# Reading a Nanobody Interface with the Chaperone Skp

The target is Skp from Mucilaginibacter, a periplasmic chaperone for outer membrane proteins: MRKLFKVTLLALSLLFVGKFSNAQSKIGYVDFQSIVSQMPEAKTIKPQIDAYQKQFVTQLTAMNNELQTKGKAFQDQSKTMTDAVKATKQAELQDLQKKMQDYQATAQQQVDAKSNELVKPVTDKARAAVNDVAKEKGVNYVLDSSQGSALLVSNDGTDLTASVKTKLGIK

The starting binder is a nanobody: QVQLAESGGGLVQPGGSLRLSCSASGGTDDIYLMGWYRQAPGKQRELVASIRNGIVVTTNYADSVKGRFTISRDNVEKRVYLEMNNLKPEDTAVYYCNAKEILGEYWGQGTQVTVSS

Predicted structure:
Amino acid sequence: MRKLFKVTLLALSLLFVGKFSNAQSKIGYVDFQSIVSQMPEAKTIKPQIDAYQKQFVTQLTAMNNELQTKGKAFQDQSKTMTDAVKATKQAELQDLQKKMQDYQATAQQQVDAKSNELVKPVTDKARAAVNDVAKEKGVNYVLDSSQGSALLVSNDGTDLTASVKTKLGIK
Amino acid sequence: QVQLAESGGGLVQPGGSLRLSCSASGGTDDIYLMGWYRQAPGKQRELVASIRNGIVVTTNYADSVKGRFTISRDNVEKRVYLEMNNLKPEDTAVYYCNAKEILGEYWGQGTQVTVSS
Repeated sequence: MRKLFKVTLLALSLLFVGKFSNAQSKIGYVDFQSIVSQMPEAKTIKPQIDAYQKQFVTQLTAMNNELQTKGKAFQDQSKTMTDAVKATKQAELQDLQKKMQDYQATAQQQVDAKSNELVKPVTDKARAAVNDVAKEKGVNYVLDSSQGSALLVSNDGTDLTASVKTKLGIK
Repeated sequence: QVQLAESGGGLVQPGGSLRLSCSASGGTDDIYLMGWYRQAPGKQRELVASIRNGIVVTTNYADSVKGRFTISRDNVEKRVYLEMNNLKPEDTAVYYCNAKEILGEYWGQGTQVTVSS
């Protein structure tokens, strides 16, 4: 009786260990960059950014032309200027150069913000498709396998990339 | 997809110089940012230098390399270079080329730089 009970308890514990092993979280992986870059919506982003950027390029060109014109005028006239007039004109040129640098920095921040605004709905759609495919395939966690990711080995993982592309209508 | 290949790493004495090169191939027309990162043993990967084709071309350097390192780009050959002068033991790391498009980021496999007496 006691020896049989010990054997039965050991066998039951082995069955329980097997159920824990079967309850392990399933891990998938996806080349997210490949998916996003091939989405039709992604192809419209660069033209929109280029169009948005043009206004800033136009203004910077105008400011640079002003700097060049005033710089040339100062150079041509400096020998006939008093020291006080030279100092005033030099300060004006330095102020214009700083205003250009500040404008360029602000404009670049606005272009970056516009880029993020245009990118977000594309990446959101891709994430939703990844989530849907993960649910369909019983995958609990999905790792990014894009180039340069931390993912070195995927022996037990399921590659979801093709299924996500199909869900998005990408070949 | 863009592919990046680094070259120019090696062993150098303190105070020495190296020039890293990174070539980009594939669909490279939309790359707006290229640069160099480094990772020393036991440390996180950090930016060393970058060159951006934004509204104007700008460069950015980590404080630890300013005045010693120079980044440059050859748009015709789609290459980026890192000229490293006055190298210090602290510069020892694997150096990675990086390139960014709006919806893509690409990394090279890395090149070892070792600065040792």

The site is mostly helical. The binder's CDR2 loop sets Ile55 against target Phe56, Val57, Leu60, Ala107 and Val111. In its CDR3 loop, Ile102 lies against target Ile45, Lys46 and Ile49, while Leu103 meets target Val36, Ala42, Ile45 and Val119. Numbering is sequential along each chain and follows no antibody scheme.

All structures and binding outcomes here come from computational prediction, not measurement. Each round mutates the running best, initially the starting binder.

## Arg52 to Lys, Thr58 to Ser

Is the variant with Arg52 to Lys and Thr58 to Ser predicted to bind more tightly or more loosely than the running best? Neither; it is about the same, and the starting binder stays.

Lysine keeps the salt bridge to target Asp112, suggesting that either positive side chain can serve in this part of CDR2. Serine gives up only a glancing contact with target Gln104.

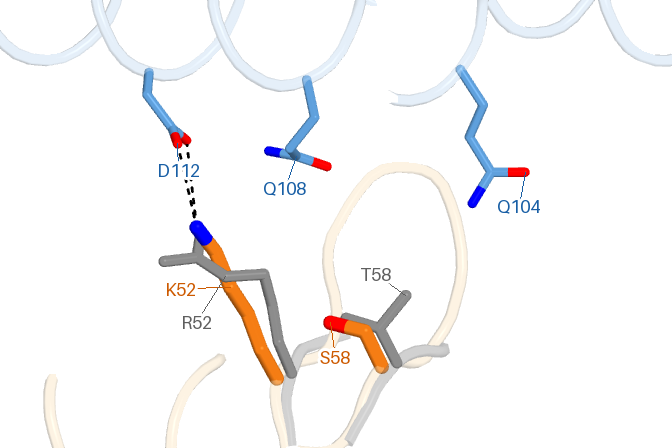
Arg52 to Lys and Thr58 to Ser, with old side chains gray, new ones orange, and target Gln104, Gln108 and Asp112 blue. Here and below, any dashes link polar atoms that lie close in one sampled model; a bond that most other predictions lack is treated as absent in the text.

## Gly104 to Pro, Glu105 to Lys

Do Gly104 to Pro and Glu105 to Lys make the modelled association less stable? Yes, far less stable.

Before mutation, Gly104 grazes target Gln33 and Glu105 makes a backbone hydrogen bond to it. Afterward, the binder cannot be placed reliably. Proline may restrict the CDR3 backbone, or the charge reversal may be unwelcome.

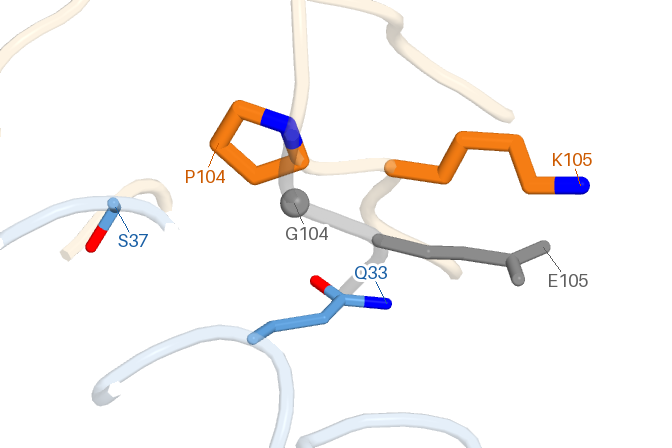
Gly104 to Pro and Glu105 to Lys beside target Gln33 and Ser37.

## Ile55 to Val, Gly104 to Lys

Can you tell whether Ile55 to Val with Gly104 to Lys makes predicted binding better, worse or the same? Better, and this becomes the running best.

Valine, one carbon smaller, trades packing with target Val57 and Val111 for Gln53 and Gln108, while binder Gly54 gains a backbone hydrogen bond to target Gln53. Lys104 supplies a side chain where glycine had none and rests on target Ser37. Either loop could account for the gain.

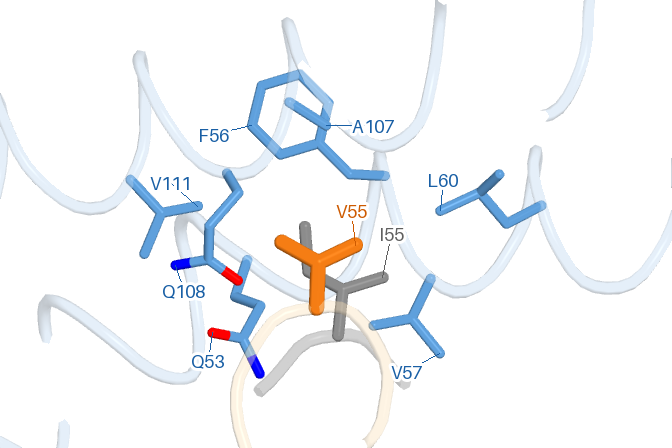
Ile55 to Val among target Gln53, Phe56, Leu60 and Gln108.

## Asp30 to Ala, Leu103 to Tyr

Is predicted binding diminished by Asp30 to Ala and Leu103 to Tyr? Yes, greatly, and no dependable binding arrangement emerges.

In the running best, Asp30 of CDR1 lies against target Lys46, and Leu103 against target Val36, Ala42 and Val119. Alanine removes a negative charge near that lysine, and tyrosine may be too bulky and polar for the nonpolar patch.

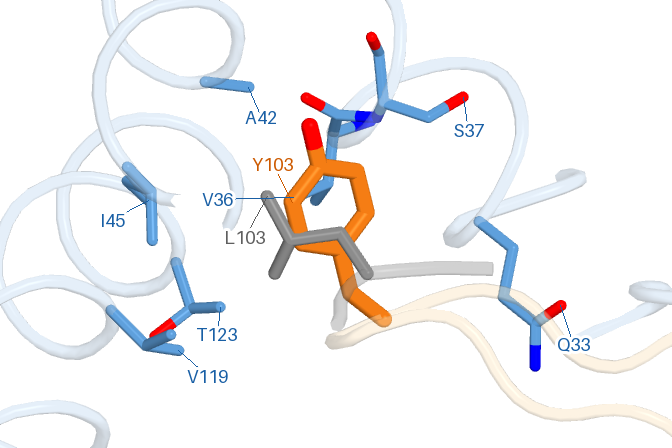
Leu103 to Tyr, overlaid on the earlier pose, near target Val36, Ala42 and Val119.

## Val55 to Ala, Leu103 to Val

With Val55 to Ala and Leu103 to Val, should we expect a tighter or a looser binder? A much looser one, whose position on the target is uncertain.

Both mutations shorten side chains that meet nonpolar surface, around target Phe56 for Val55 and target Val36 for Leu103. Staying hydrophobic is probably not enough if a side chain no longer reaches its partners.

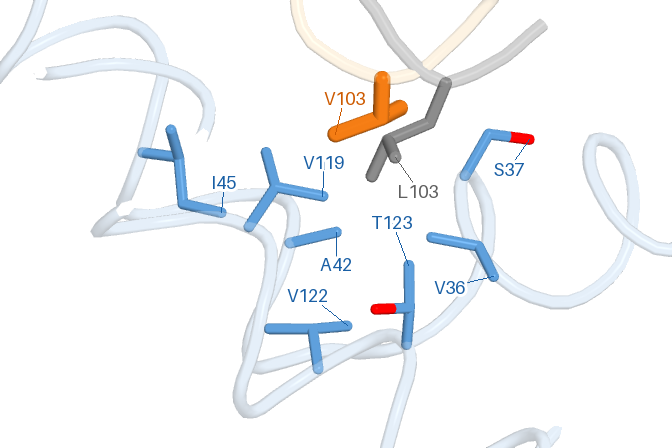
Leu103 to Val with target Val36, Ala42 and Val119.

## Val55 to Leu, Tyr106 to Trp

Do Val55 to Leu and Tyr106 to Trp destabilize the computed complex? Yes, it becomes less stable.

Although larger, leucine loses packing with target Gln53, Leu60 and Gln108, and binder Gly54 loses its hydrogen bond. Trp106, like the tyrosine, only brushes the target. Binder Leu103 picks up target Ile45, apparently without compensating. The losses suggest that leucine's shape fits this CDR2 position less well.

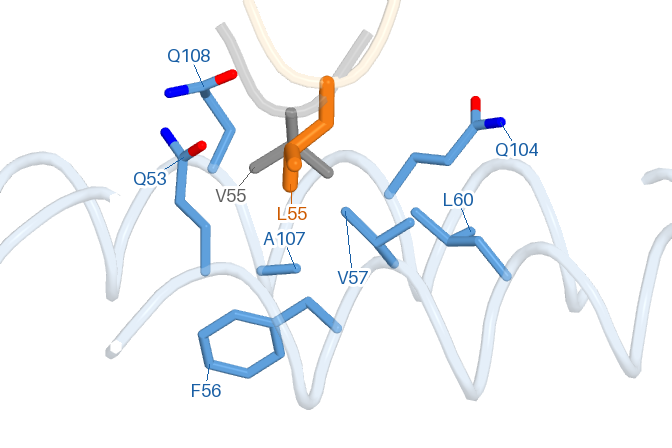
Val55 to Leu among target Gln53, Phe56 and Ala107.

## Gly54 to Arg, Leu103 to Lys

Is the variant with Gly54 to Arg and Leu103 to Lys better, worse or the same in predicted binding? Far worse, with no trustworthy placement.

Lysine would bring a charge to the nonpolar patch around target Val36, where shedding water is costly. Arginine might also crowd the spot where binder Gly54 hydrogen-bonds to target Gln53.

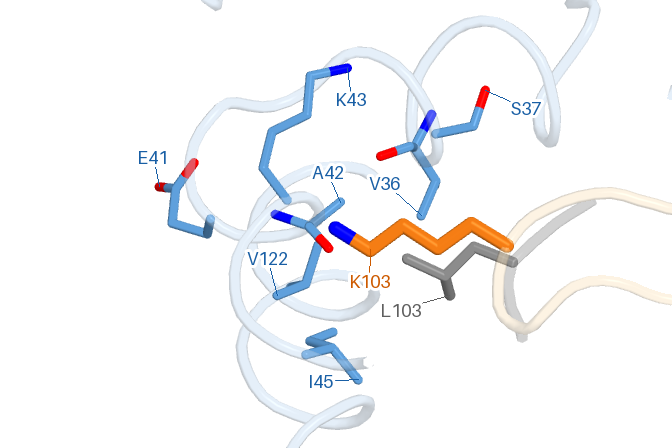
Leu103 to Lys, overlaid on the earlier pose, near target Val36, Ala42 and Ile45.

## Leu33 to Val, Gly54 to Val

Do Leu33 to Val and Gly54 to Val diminish predicted binding? No, they enhance it, and both are carried forward.

Val54 packs against target Gln108 and Val111, and its backbone hydrogen bond goes to Gln108 instead of Gln53. Binder Val55 switches its bond the opposite way and loses packing with target Gln53 and Leu60, while binder Thr58 gains a hydrogen bond to target Gln108. This CDR2 rearrangement plausibly explains the gain. Binder position 33 has no lasting contact before or after, though it could act indirectly.

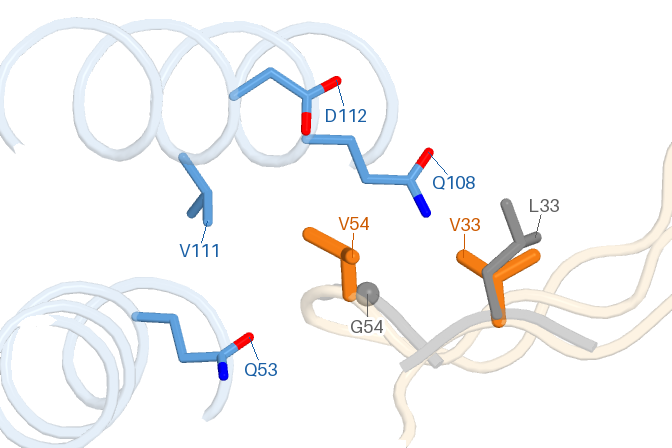
Gly54 to Val and Leu33 to Val, with target Gln53, Gln108 and Val111.

## Val55 to Arg, Thr58 to His

Do Val55 to Arg and Thr58 to His tighten or loosen modelled binding? They loosen it sharply, leaving the binder's placement unresolved.

Arginine is long and charged, probably a poor match for valine's neighbors, target Phe56, Val57 and Ala107. Histidine also removes the threonine that hydrogen-bonds to target Gln108.

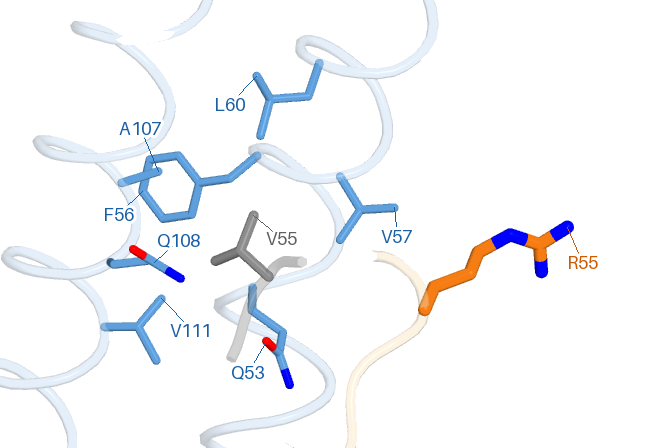
Val55 to Arg, overlaid on the earlier pose, near target Phe56, Val57 and Ala107.

## Val55 to Ile, Leu103 to Ser

Do Val55 to Ile and Leu103 to Ser make the predicted association less stable? Yes, by a wide margin, and no reliable complex appears.

Small, polar serine can hardly cover leucine's patch of target Val36, Ser37, Ala42 and Val119. Since the starting binder accommodates Ile55, serine is the likelier cause.

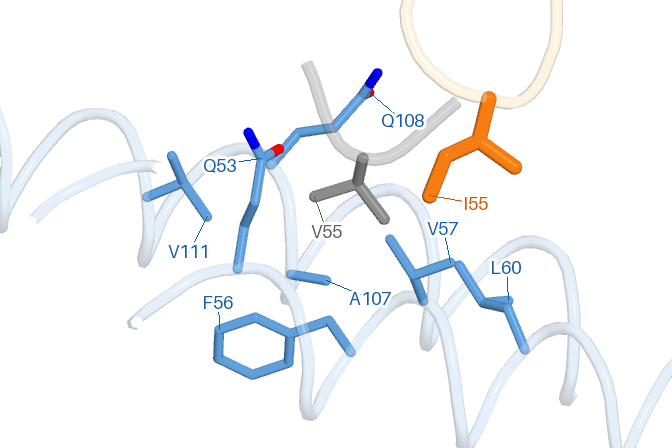
Val55 to Ile, overlaid on the earlier pose, near target Phe56, Val57 and Gln108.

## Val55 to Ile, Ile102 to Thr

Can you say whether Val55 to Ile with Ile102 to Thr is better, worse or the same for computed binding? Far worse.

Ile102 packs against target Ile45, Lys46 and Ile49, whereas the shorter, more polar threonine only skims the surface. Ile55 still packs, but lacks valine's backbone hydrogen bond to target Gln53. Both losses may matter.

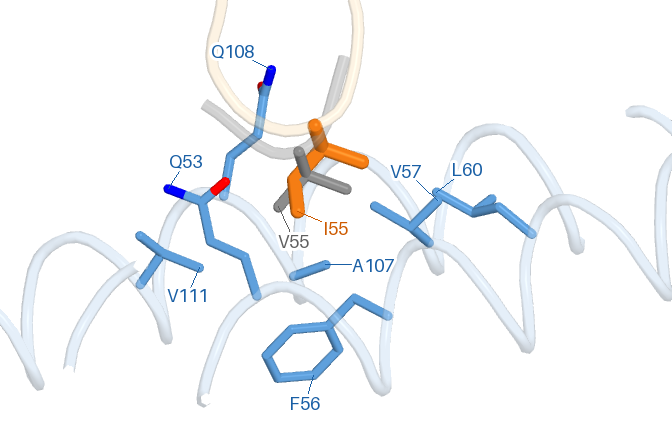
Val55 to Ile among target Gln53, Phe56 and Val111.

## Asp29 to Ser, Ile102 to Arg

Is predicted binding diminished with Asp29 to Ser and Ile102 to Arg? No, it is enhanced, giving a new running best.

Arg102 lets go of target Lys46 but keeps Ile45 and Ile49, and adds packing and a hydrogen bond with target Ser115. Its hydrocarbon stem seems to stand in for isoleucine while its polar end finds a partner. Binder position 29 only grazes target Lys46 either way, so the contacts point toward arginine without isolating it.

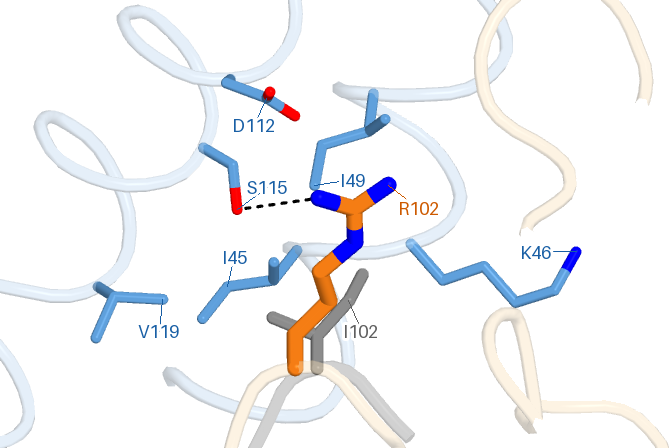
Ile102 to Arg with target Ile45, Ile49 and Ser115.

## Arg52 to Ser, Val55 to Pro

Relative to the running best, are Arg52 to Ser and Val55 to Pro predicted to give a tighter or a looser binder? A far looser one, with no settled position.

Serine cannot keep the salt bridge to target Asp112. Proline lacks an amide hydrogen and constrains the loop, which could disrupt the backbone hydrogen bond to target Gln53.

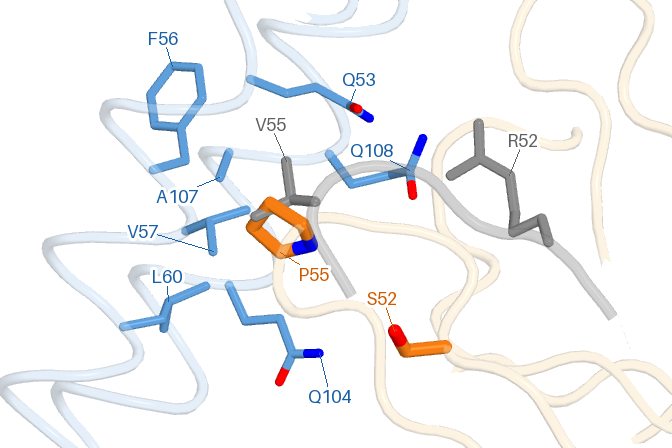
Val55 to Pro and Arg52 to Ser, with target Gln53, Phe56 and Gln108.

## Val55 to Met, Arg102 to Lys

Do Val55 to Met and Arg102 to Lys make the modelled complex less stable? Yes, much less, and its geometry becomes uncertain.

Each mutation preserves chemical class but alters shape. Methionine may be too long for the space beside target Phe56, and lysine may not reproduce arginine's hydrogen bond to target Ser115.

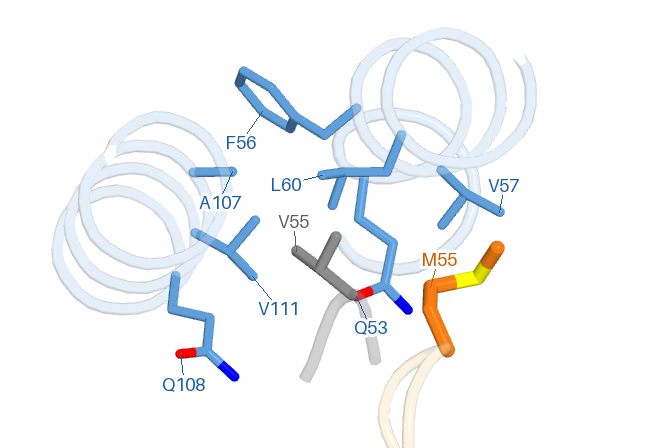
Val55 to Met, overlaid on the earlier pose, near target Phe56, Val57 and Ala107.

## Asp30 to Tyr, Val54 to Asn

Do Asp30 to Tyr and Val54 to Asn leave predicted binding better, worse or the same? Far worse, without a credible placement.

Tyrosine puts a large neutral ring in place of the acid beside target Lys46. Polar asparagine may be a poor substitute for valine against target Gln108 and Val111.

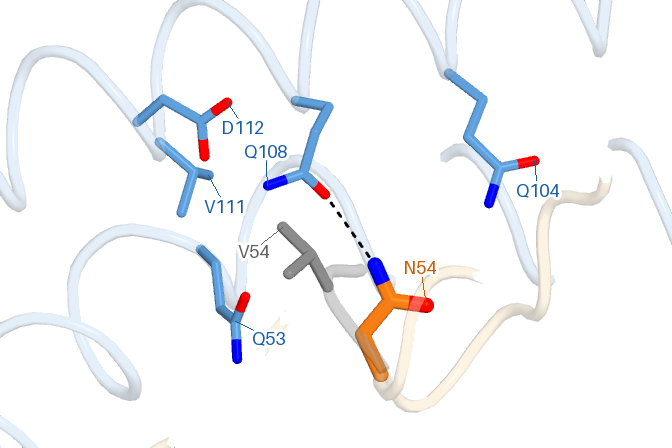
Val54 to Asn near target Gln53, Gln108 and Val111.

## Arg102 to Asn, Leu103 to Phe

Is expected binding diminished by Arg102 to Asn and Leu103 to Phe? Yes, severely, and the new contacts cannot be read reliably.

Asparagine is probably too short to span target Ile45, Ile49 and Ser115. Phenylalanine is hydrophobic, but its rigid ring may not fit leucine's place by target Val36 and Ala42.

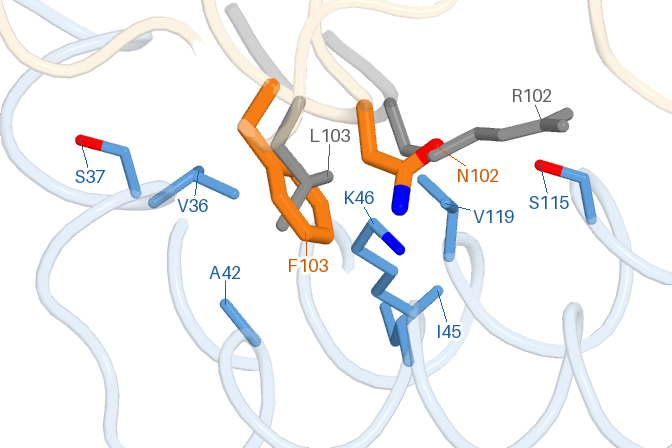
Leu103 to Phe and Arg102 to Asn, with target Val36, Ala42, Ile45 and Ser115.

## Val54 to Gly, Lys104 to Arg

Is the variant with Val54 to Gly and Lys104 to Arg modelled as a tighter or a looser binder? Looser.

Glycine gives up the packing against target Gln108 and Val111. The CDR2 backbone bonds return to their earlier arrangement, and binder Val55 regains target Leu60. Arg104 keeps target Gln33 and Ser37 and adds Ser34, so losing Val54 looks the likelier explanation.

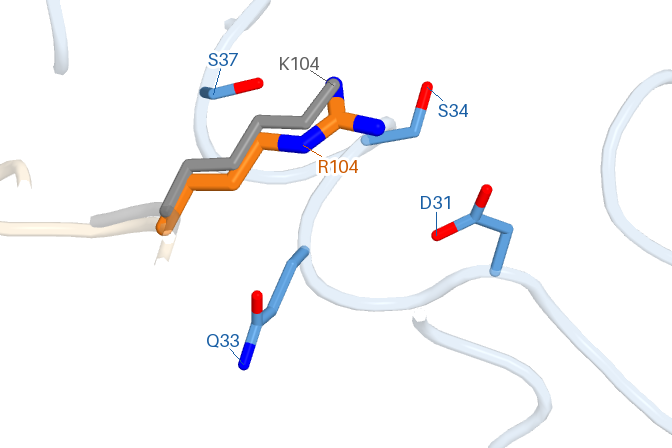
Lys104 to Arg beside target Gln33, Ser34 and Ser37.

## Asp30 to Phe, Arg102 to Ile

Do Asp30 to Phe and Arg102 to Ile make the predicted association less stable? Yes, far less, with no dependable pose.

Isoleucine cannot make arginine's hydrogen bond to target Ser115, yet earlier designs dock with Ile102. That casts suspicion on replacing the acid beside target Lys46 with a bulky ring.

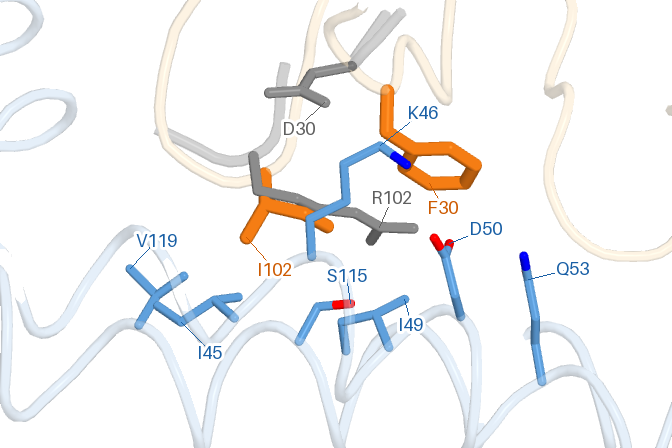
Arg102 to Ile and Asp30 to Phe, with target Lys46, Ile49 and Ser115.

## What this target wants from a binder

The overall best design comes from round twelve: QVQLAESGGGLVQPGGSLRLSCSASGGTSDIYVMGWYRQAPGKQRELVASIRNVVVVTTNYADSVKGRFTISRDNVEKRVYLEMNNLKPEDTAVYYCNAKERLKEYWGQGTQVTVSS

It carries Asp29 to Ser, Leu33 to Val, Gly54 to Val, Ile55 to Val, Ile102 to Arg and Gly104 to Lys. It is predicted to bind far better than the start, and its interface is modelled with confidence.

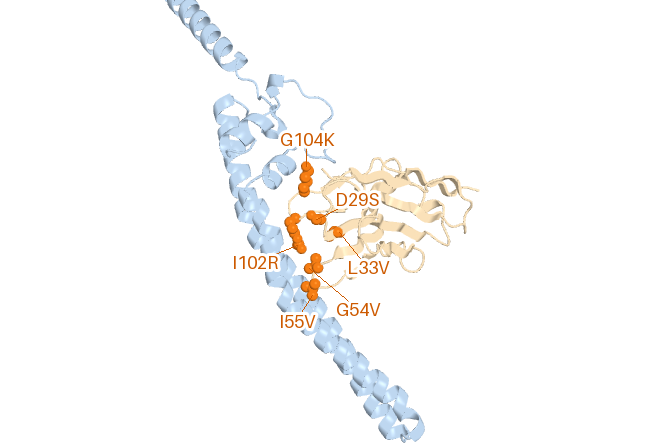
The final complex, with the target pale blue, the binder pale orange and the side chains that differ from the start as orange spheres.

Because mutations come in pairs, preferences at single positions are inferences. In the binder's CDR2, the predictions favor compact, branched valines at 54 and 55, which combine packing with backbone hydrogen bonds to target Gln108 and Gln53. Around them, a positive residue at 52 pairs with target Asp112, Val56 meets target Gln104, and Thr58 bonds to target Gln108.

In CDR3, they favor arginine at 102, reaching from target Ile45 and Ile49 to Ser115, leucine at 103 on the nonpolar patch, and lysine at 104 against target Gln33 and Ser37. Binder Glu105 and framework Trp107 add backbone hydrogen bonds to target Gln33 and Gln147, respectively. In CDR1, they favor keeping Asp30 beside target Lys46.

The predictions argue against replacing binder Leu103 or Asp30, since every variant doing so fares far worse. They also disfavor long, charged, very small or proline residues at 55, glycine or asparagine at 54, and short polar residues at 102.